# Design review: an antibody Fv against a Cytophagales DUF4252 protein

The target is a DUF4252 domain-containing protein from Cytophagales. Its site combines a hydrophobic surface, built from helices and strands, with loops that carry acidic side chains.

Target sequence: MKKWISLIVLMMMASVAQAQDDAIVKFFSKYMEQDDFSRVYISPKMMQMAGGFLKSSAQEGDDEDAKEMGELISKVKGIRILSGEKVDGKALYKEAMGTLTRNKYEDLMDVQDKESSLKFMVREEGGKVVELLMISGSNSEFTLLSMLGNFTYQDLNMLAEKTDLPGMNEYGSGKKKNK

Starting antibody Fv: VH: EVQLVESGGGLVQPGGSLRLSCAASGFTFSIYFMNWVRQAPGKGLEWVGEIRSQEFGGTTHYAESVKGRFTISRDDSKNSLYLQMNSLKTEDTAVYYCARPPYVMIGFLRINLQKFPWGQGTTVTVSS VL: DIVMTQTPLSLSVTPGQPASISCKSSQSLLRENGKNYLNWVLQKPGQSPQRLIYEASKRDSGVPDRFSGSGSGTDFTLKISRVEAEDVGVYYCMQDADLLTFGQGTKLEIK

Folding the sequences together gives this model.
Amino acid sequence: MKKWISLIVLMMMASVAQAQDDAIVKFFSKYMEQDDFSRVYISPKMMQMAGGFLKSSAQEGDDEDAKEMGELISKVKGIRILSGEKVDGKALYKEAMGTLTRNKYEDLMDVQDKESSLKFMVREEGGKVVELLMISGSNSEFTLLSMLGNFTYQDLNMLAEKTDLPGMNEYGSGKKKNK
Amino acid sequence: EVQLVESGGGLVQPGGSLRLSCAASGFTFSIYFMNWVRQAPGKGLEWVGEIRSQEFGGTTHYAESVKGRFTISRDDSKNSLYLQMNSLKTEDTAVYYCARPPYVMIGFLRINLQKFPWGQGTTVTVSS
Amino acid sequence: DIVMTQTPLSLSVTPGQPASISCKSSQSLLRENGKNYLNWVLQKPGQSPQRLIYEASKRDSGVPDRFSGSGSGTDFTLKISRVEAEDVGVYYCMQDADLLTFGQGTKLEIK
């Protein structure tokens, strides 16, 4: 009798934990098929291939910059971007903030003005950043970026410097750049 | 070491054709977009066109001054970039450079790089 | 296409004196990531072009700190704090935000 109760509770707890881990995926799924939204997904396999190609390129030409980027890109385990145009991005920003499991995330940066809201958050495991979130909303645009990996903060700074991911320049500088 | 070497330049009459080649080495050629840039005698640099990587469909873009007359192609198995020039005019007289842009596109991610490699150029002279 | 306009087209400078070159683009080169896709390229006599500045203000490896870039959006400036004899050549602004396009070039000569 106690064994059966413990098994049922364990199964229910596993289900609850999975639902909380899916909050980002559920938000993406809610909006990604609507007309005013677009989605970009870069898989772990694509990131591994890209990192490998850059490292191979660096070895052939002794290109330290390409080698460093190849090593960094190989730490990325996926990128998801949801973009909305001609949408109420401020309302979507508030909905996203209310939907996400905030106790798993630490705020890194919060930029609010008349025209837009921008927030960066991280989720850490074992002293490493395993997820970077960026949420941006204006009167007409919305962007949600989720980047999974196994990063130091130095790795995140290099990604912000060397790539064109939305909002990443604001991550290190504190200046707003929404449109 | 990243190297780009152009070849195939020469003297040709107006209305003629010429094919330029660019041999690439020291990097994984297939993942990069590639560009042709030219410089007429005593003039500035002029972008001629680009060809994208196969991941992006190998699509091409051209400056208006050469559109319809020039064709860019690539052979990733030979690490080679080509420029087919048809219906040549005297104003096409220039040194032609191949260049690898200072970024790479992988998926939809732009990764900015510090190296901006150029070849040494090959001279095309169009005169009667 | 993004049109790049440089001024002046020619400079004659006494060694040790400063030089300044302006570049204007027909469209903003500032992207949503906060970066300006504006480069400065030098072509020395008889040589292939080489880049000096990227992202409007960042120096490439090995470029002396007497070269500095500034500006944002549509207006950009290259400054050389003290011109040296080895600095002679033609300076181009180049955008890489949408394809590649070049300014007309500024020829730098020593008086």
């Amino acid at each position: 009798m106690k064994k059966w109760i413990s098994l049922i509770v364990l199964m229910m707890m596993a289900s609850v934990a999975q639902a909380q881990d899916d909050a980002i995926v559920k938000f993406f799924s809610k909006y990604m098929e609507q007309d005013d939204f677009s989605r970009v997904y870069i898989s772990p396999k694509m990131m591994q291939m890209a990192g490998g190609f850059l490292k191979s390129s660096a070895q052939e030409g002794d290109d330290e910059d390409a080698k460093e980027m190849g090593e960094l890109i190989s730490k990325v385990k996926g990128i998801r971007i949801l973009s909305g145009e001609k949408v109420d991005g401020k309302a979507l920003y508030k909905e996203a903030m209310g939907t996400l499991t905030r106790n798993k995330y630490e705020d890194l940066m919060d930029v609010q003005d008349k025209e837009s809201s921008l927030k960066f958050m991280v989720r850490e495991e074992g002293g490493k950043v395993v997820e970077l979130l960026m949420i941006s909303g204006s009167n007409s645009e919305f962007t949600l970026l989720s980047m999974l990996g196994n990063f130091t903060y130095q790795d995140l700074n290099m990604l912000a410097e060397k790539t064109d991911l939305p909002g990443m320049n604001e991550y290190g500088s504190g200046k707003k750049k929404n449109k | 070491e990243v190297q780009l070497v152009e070849s195939g330049g020469g003297l040709v009459q107006p209305g003629g054709s010429l094919r330029l080649s660019c041999a690439a080495s020291g990097f994984t050629f297939s993942i990069y977009f590639m560009n042709w840039v030219r410089q007429a005698p005593g003039k500035g640099l002029e972008w001629v066109g680009e060809i994208r990587s196969q991941e992006f469909g190998g699509t091409t873009h051209y400056a208006e001054s050469v559109k319809g007359r020039f064709t860019i192609s690539r052979d990733d198995s030979k690490n080679s970039l080509y420029l087919q020039m048809n219906s040549l005019k005297t104003e096409d007289t220039a040194v032609y450079y191949c260049a690898r842009p200072p970024y790479v596109m992988i998926g939809f991610l732009r990764i900015n790089l510090q190296k901006f490699p150029w070849g040494q150029g090959t001279t095309v002279t169009v005169s009667s | 296409d993004i049109v790049m306009t440089q001024t002046p087209l020619s400079l004659s400078v006494t060694p040790g004196q400063p030089a300044s070159i302006s570049c204007k683009s027909s469209q903003s080169l500032l992207r949503e990531n906060g970066k300006n896709y504006l480069n400065w390229v030098l072509q020395k006599p008889g040589q292939s072009p080489q880049r000096l500045i990227y992202e409007a203000s960042k120096r490439d490896s090995g470029v002396p700190d007497r070269f500095s870039g500034s500006g944002s959006g549509t207006d950009f400036t290259l400054k050389i704090s003290r011109v040296e004899a080895e600095d002679v050549g033609v300076y181009y602004c180049m955008q890489d935000a949408d394809l590649l396009t070049f300014g007309q070039g500024t020829k730098l000569e020593i008086k």

Binder residues carry H: or L: for the heavy or light chain, and target residues have no prefix. Numbering is sequential along each chain. All structures and outcomes are computed rather than measured, so every effect on binding is a prediction.

In the starting model, CDR-H3 lays hydrophobic side chains against V40, A50, M69, I73 and L165. CDR-H1 meets the helix bearing F53 and S57, and CDR-L1 sits along the stretch from A160 to D164.

## Round 1: H:K115G + L:E32N

H:K115 in CDR-H3 rests against D63, while L:E32 in CDR-L1 only grazes G167. With glycine and asparagine in their places, the binder is predicted to fall far short of the starting design, which is kept.

The variant cannot be placed reliably on the target, so contacts offer no explanation. Glycine may loosen CDR-H3 while removing a positive charge beside an acidic loop, but neither substitution is tested alone.

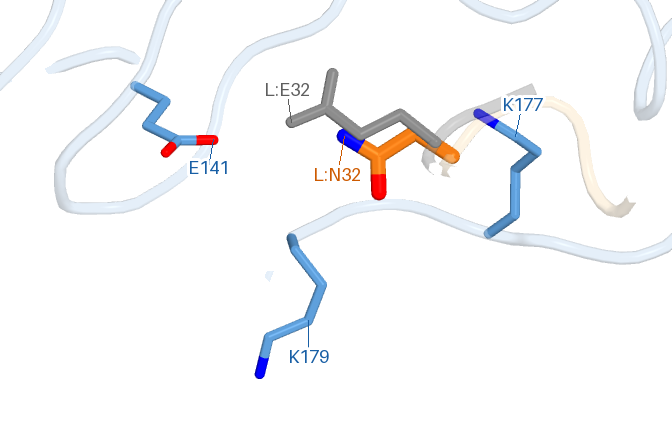
L:E32N is overlaid on the earlier design's pose near E141, K177 and K179, with the old side chain gray, the new one orange and target residues blue. These views use one predicted model apiece and draw its polar contacts as dashes; a bond that most other predictions lack is treated as absent in the text.

## Round 2: H:Q114E

H:Q114 in CDR-H3 lies against D65 and hydrogen-bonds to it through the backbone. The predicted effect of H:Q114E on binding is favorable, and the variant becomes the best design so far.

Glutamate keeps those contacts and adds a salt bridge to K162, despite bringing a like charge near D65. Elsewhere, H:T28 settles against F53 and H:I31 against L54, and a backbone hydrogen bond from H:V2 to D62 appears as that between H:G26 and G61 goes. The gain may come from the salt bridge, these wider adjustments, or both.

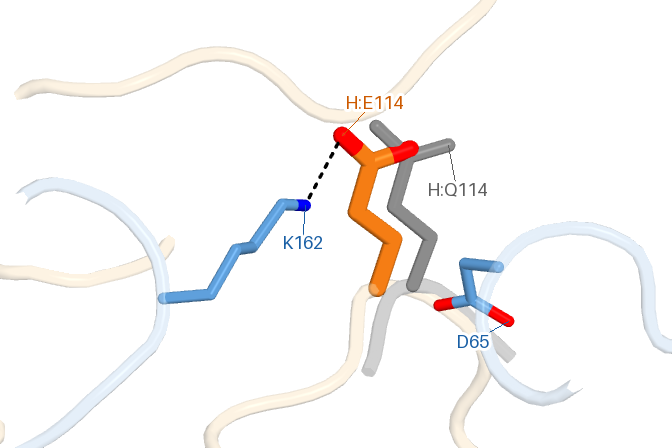
H:Q114E is shown with target residues D65 and K162.

## Round 3: H:K115N + L:E32K

H:K115 now contacts D62 and D63, with its backbone bonded to D65. L:E32 sits near the similarly charged E85 and E141. Frankly, the double mutant looks like a step backward in the predictions, and it is dropped.

L:K32 forms salt bridges with E85 and E141, H:N115 hydrogen-bonds to D63, and D164 gains polar partners while losing a bond to the H:R110 backbone. These mostly attractive contacts do not explain the decline. Both variants lacking H:K115 fare poorly, suggesting that its charge matters, though both also change L:E32.

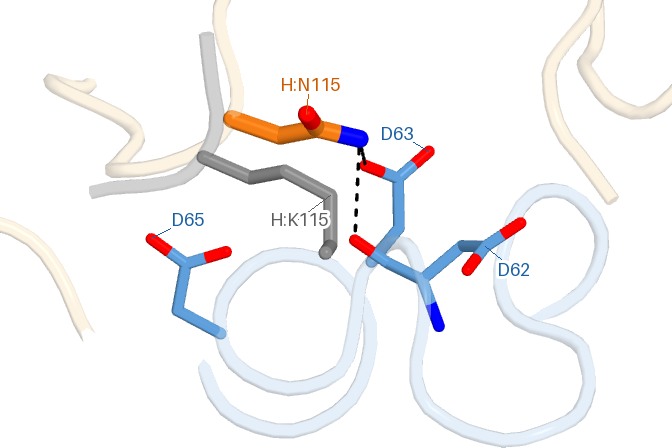
H:K115N is shown with target residues D62, D63 and D65.

## Round 4: H:L113M + L:K35R

H:L113 in CDR-H3 touches D65 and M69. L:K35 in CDR-L1 hydrogen-bonds to the backbone of A160, E161 and T163 and leans on N169. Once both substitutions are made, the modeled interaction is about as strong as in the best design so far, and neither is kept.

Methionine additionally reaches A66, while arginine preserves the backbone bonds and leans on E161 instead. Each probably does much the same job as its predecessor.

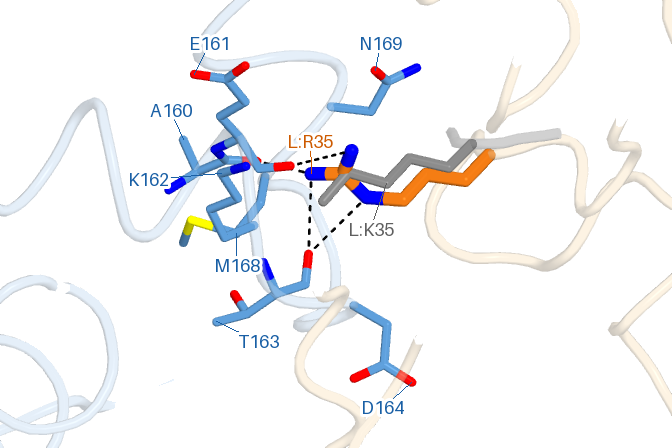
L:K35R is shown with target residues A160 to D164, M168 and N169.

## Round 5: L:N33M + L:K58L

L:N33 in CDR-L1 rests on D164, and L:K58 in CDR-L2 brushes E161 and N169. Swapped into the best design so far, the two hydrophobic residues impair predicted binding and are discarded.

L:M33 reaches F120 and A160 as well as D164, while L:L58 finds no lasting contact. The binder shifts, gaining some contacts but parting H:L109 from L165 and H:V2 from D62 and D63. Methionine's bulk may force that shift, although losing the lysine near E161 could also contribute.

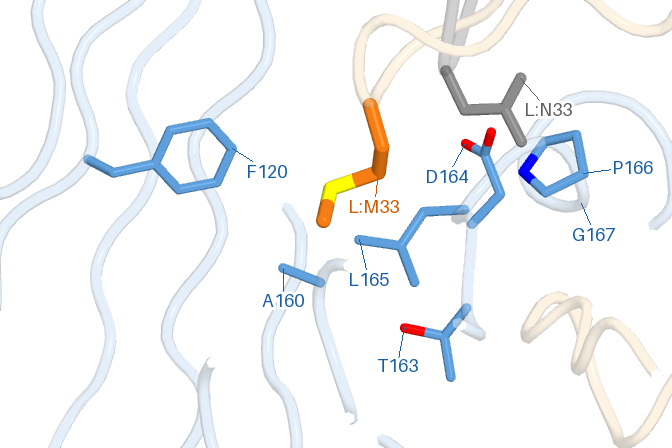
L:N33M is shown with target residues F120, A160 and T163 to G167.

## Round 6: H:T28N + L:E32S

H:T28 in CDR-H1 lies against F53 and S57 and hydrogen-bonds to their backbone. L:E32 still faces E85 and E141. With H:T28N + L:E32S in place, the binder is predicted to outperform the best design so far, and both are carried forward.

H:N28 stays on F53 and bonds to S57 through its own backbone. L:S32 makes no consistent contact. Relief of charge repulsion is a plausible reason, but the credit cannot be divided, and removing this glutamate does not rescue the pairs in rounds 1 and 3.

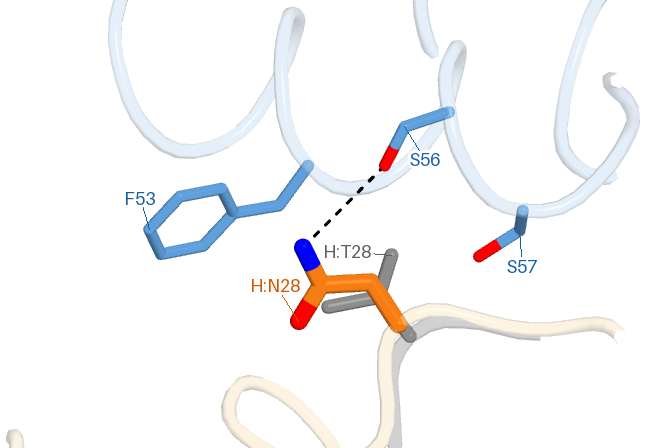
H:T28N is shown with target residues F53, S56 and S57.

## Round 7: H:I31V + H:L113G

H:I31 in CDR-H1 nestles against F53 and L54, and H:L113 touches D65. The computed effect of shortening both is strongly unfavorable, so the pair is rejected.

No dependable bound arrangement emerges. Valine may cover the hydrophobic helix less fully, and glycine may leave CDR-H3 too flexible, but either explanation is conjecture.

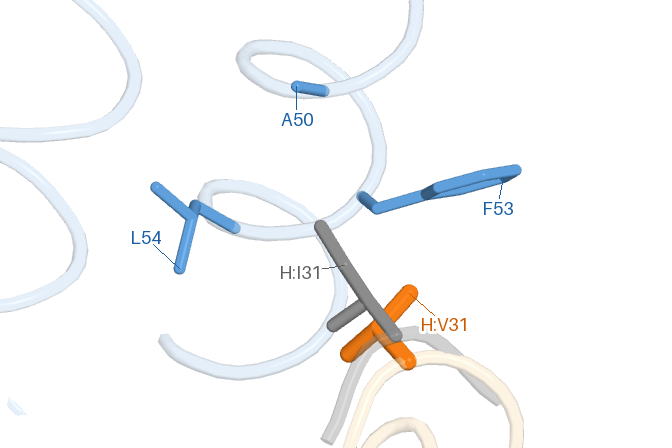
H:I31V is shown with target residues A50, F53 and L54.

## Round 8: H:F27I + H:R100L

H:F27 in CDR-H1 only skims S57 and D63, whereas H:R100 in CDR-H3 forms a salt bridge with D63. This mutant looks like a large step backward in predicted binding, and it is set aside.

The model gives no trustworthy placement to inspect. Leucine cannot form the salt bridge, which makes it a suspect, but the branched isoleucine could also disturb CDR-H1.

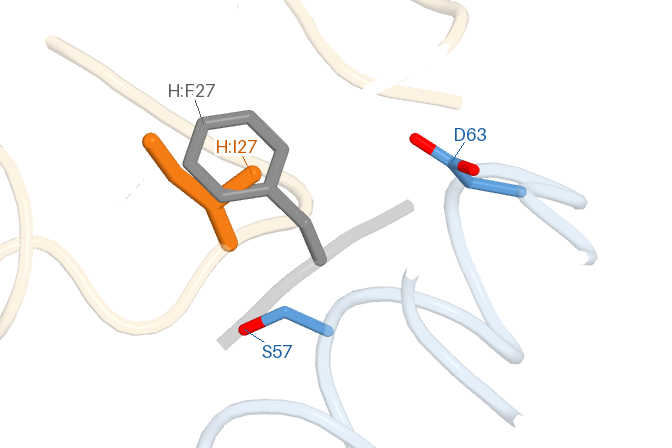
H:F27I is shown with target residues S57 and D63.

## Round 9: H:F33Y + L:N33S

H:F33 in CDR-H1 has no regular partner on the target. L:N33 rests on D164, hydrogen-bonds to the T163 backbone and pairs backbone to backbone with N169. Once both substitutions are made, the predicted interaction is strengthened, giving a new best design so far.

L:S33 hydrogen-bonds to D164 and keeps the N169 link. Nearby, L:R31 closes against D164 and L:S32 gains a backbone bond with G167, though H:N112 loses a bond to K162 and H:L113 leaves D65. The smaller serine may let CDR-L1 fit this loop more closely. H:Y33 still makes no persistent contact, but an indirect contribution cannot be excluded.

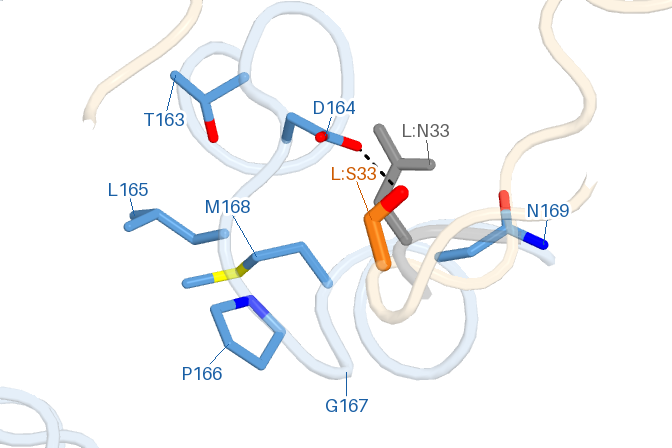
L:N33S is shown with target residues T163 to N169.

## Round 10: H:F27T

H:F27 now hydrogen-bonds to E60 through its backbone. Swapped into the best design so far, threonine leaves predicted binding essentially unaltered, and phenylalanine stays.

H:T27 lightly touches S57 and D63. H:N28 loses its bonds to S56 and S57, while H:L109 gains contact with I42 and H:L113 with D65. These changes may offset each other, and the aromatic ring seems dispensable.

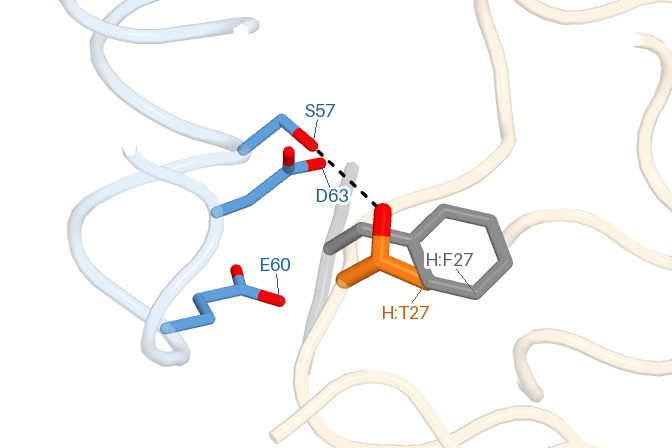
H:F27T is shown with target residues S57, E60 and D63.

## Round 11: H:E114S

H:E114 still lies against the like-charged D65 and bonds to it through the backbone, but its K162 salt bridge is no longer seen. With H:E114S in place, the binder is predicted to roughly match the best design so far, and glutamate is retained.

Serine keeps the D65 contacts without the repulsion, while H:N28 loses its bond to S56 and H:L113 leaves M69. Whatever glutamate contributes in round 2, its charge appears unnecessary in this background.

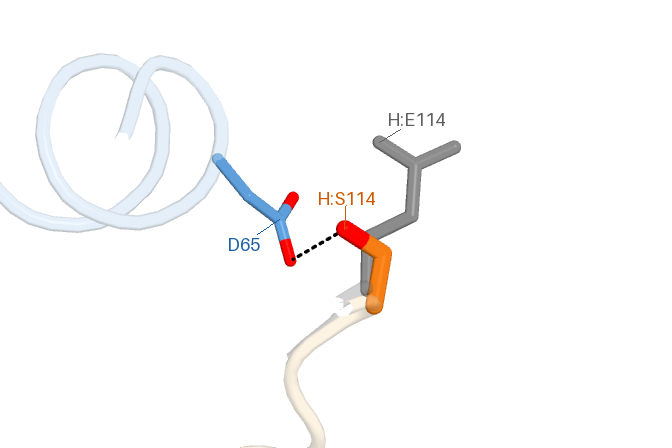
H:E114S is shown with target residue D65.

## Round 12: H:L109Q

H:L109 in CDR-H3 sits among M47, I79, T163 and L165. The predicted effect of glutamine here is severely unfavorable, and leucine stays.

H:Q109 touches I42 instead. H:I106 moves from I73 to L54, H:F108 leaves V40, and H:R110 loses its backbone pairing with D164. A polar amide probably suits this mostly hydrophobic pocket poorly, and the spreading losses suggest that leucine anchors its neighbors.

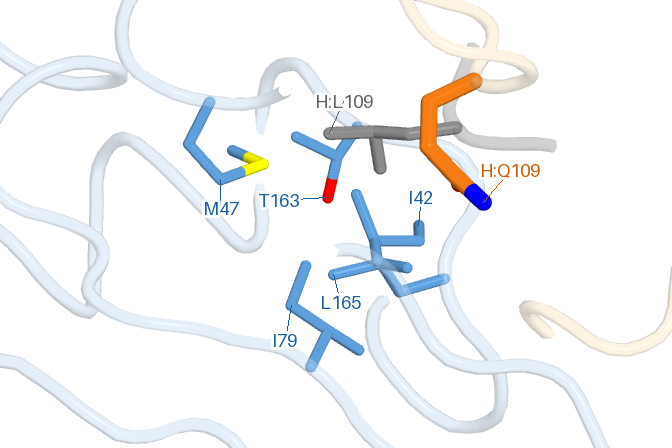
H:L109Q is shown with target residues I42, M47, I79, T163 and L165.

## Round 13: H:R100L

H:R100, the salt-bridge partner of D63, now changes alone. The leucine mutant looks like a step backward in computed binding and is not kept.

H:L100 has no stable hold on the target, and contacts of H:V2 with D63, H:I106 with I73 and H:F108 with V40 also disappear. The salt bridge likely helps position CDR-H3. Its loss may account for part of the larger decline in round 8, although the backgrounds differ.

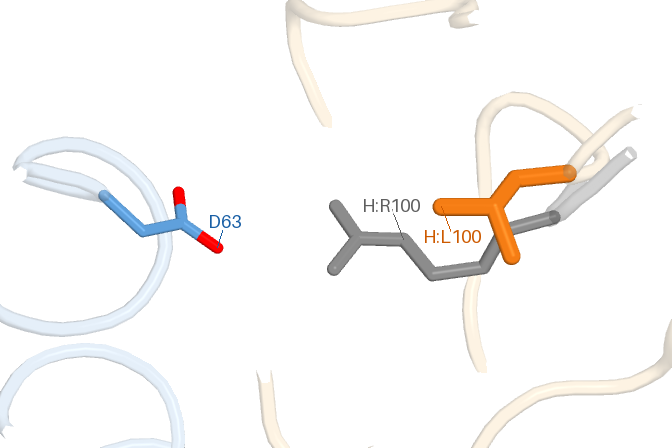
H:R100L is shown with target residue D63.

## Round 14: L:S32D

L:S32 pairs backbone to backbone with G167. Once L:S32D is made, the predicted interaction is preserved at about the same strength, and serine remains.

Aspartate keeps that bond and adds contact with P166, but L:R31 loses its packing and salt bridge with D164, so gain and loss may cancel. An acid is evidently tolerated here, which cautions against attributing round 6 to charge alone.

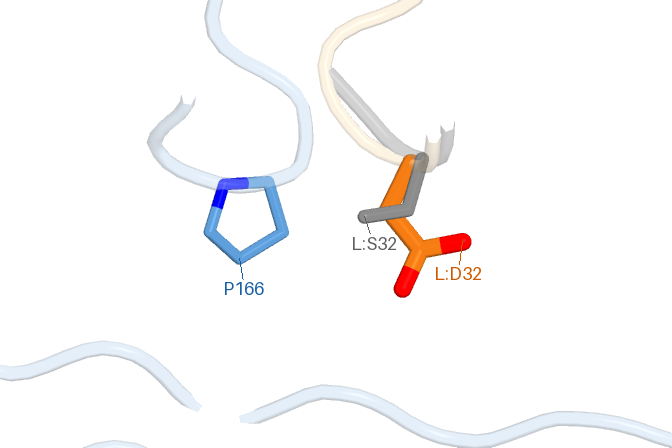
L:S32D is shown with target residue P166.

## The resulting design

The best design overall comes from round 9 and carries H:T28N + H:F33Y + H:Q114E + L:E32S + L:N33S. It is predicted to bind far better than the start, with moderate confidence in the modeled interface.

Final sequence: VH: EVQLVESGGGLVQPGGSLRLSCAASGFNFSIYYMNWVRQAPGKGLEWVGEIRSQEFGGTTHYAESVKGRFTISRDDSKNSLYLQMNSLKTEDTAVYYCARPPYVMIGFLRINLEKFPWGQGTTVTVSS VL: DIVMTQTPLSLSVTPGQPASISCKSSQSLLRSSGKNYLNWVLQKPGQSPQRLIYEASKRDSGVPDRFSGSGSGTDFTLKISRVEAEDVGVYYCMQDADLLTFGQGTKLEIK

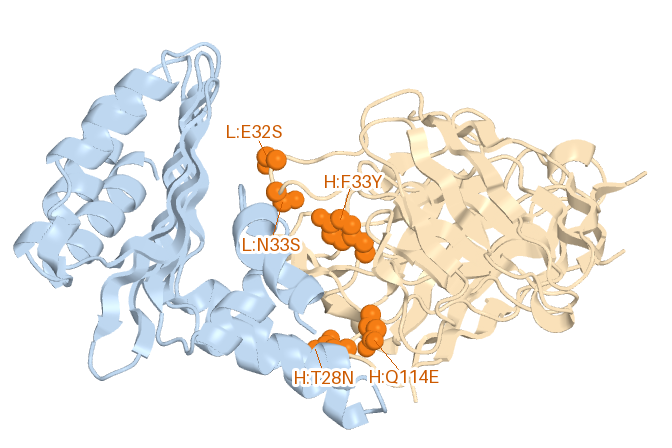
The whole final complex shows the target in pale blue, the binder in pale orange and the side chains that differ from the start as orange spheres.

## What this target wants from a binder

The predictions favor a hydrophobic CDR-H3 segment flanked by positive charge. The clearest evidence supports H:L109 in the pocket around M47, I79 and L165, and H:R100 opposite D63. H:I106, H:F108 and H:I111 extend the hydrophobic contact but are untested. Paired substitutions give weaker support for keeping H:K115 by the acidic loop, H:I31 on F53 and L54, and leucine or methionine at H:113 near M69.

In CDR-L1, the predictions favor a small polar residue at L:33 beside D164, and accept lysine or arginine at L:35 to bond with the target's backbone. H:27, H:114 and L:32 allow some latitude, tolerating threonine, serine and aspartate respectively.

The models argue against making H:109 polar or removing the charge at H:100 and, less certainly, against glycine at H:113 or H:115 and hydrophobic bulk at L:33. Added salt bridges alone do not guarantee better predicted binding.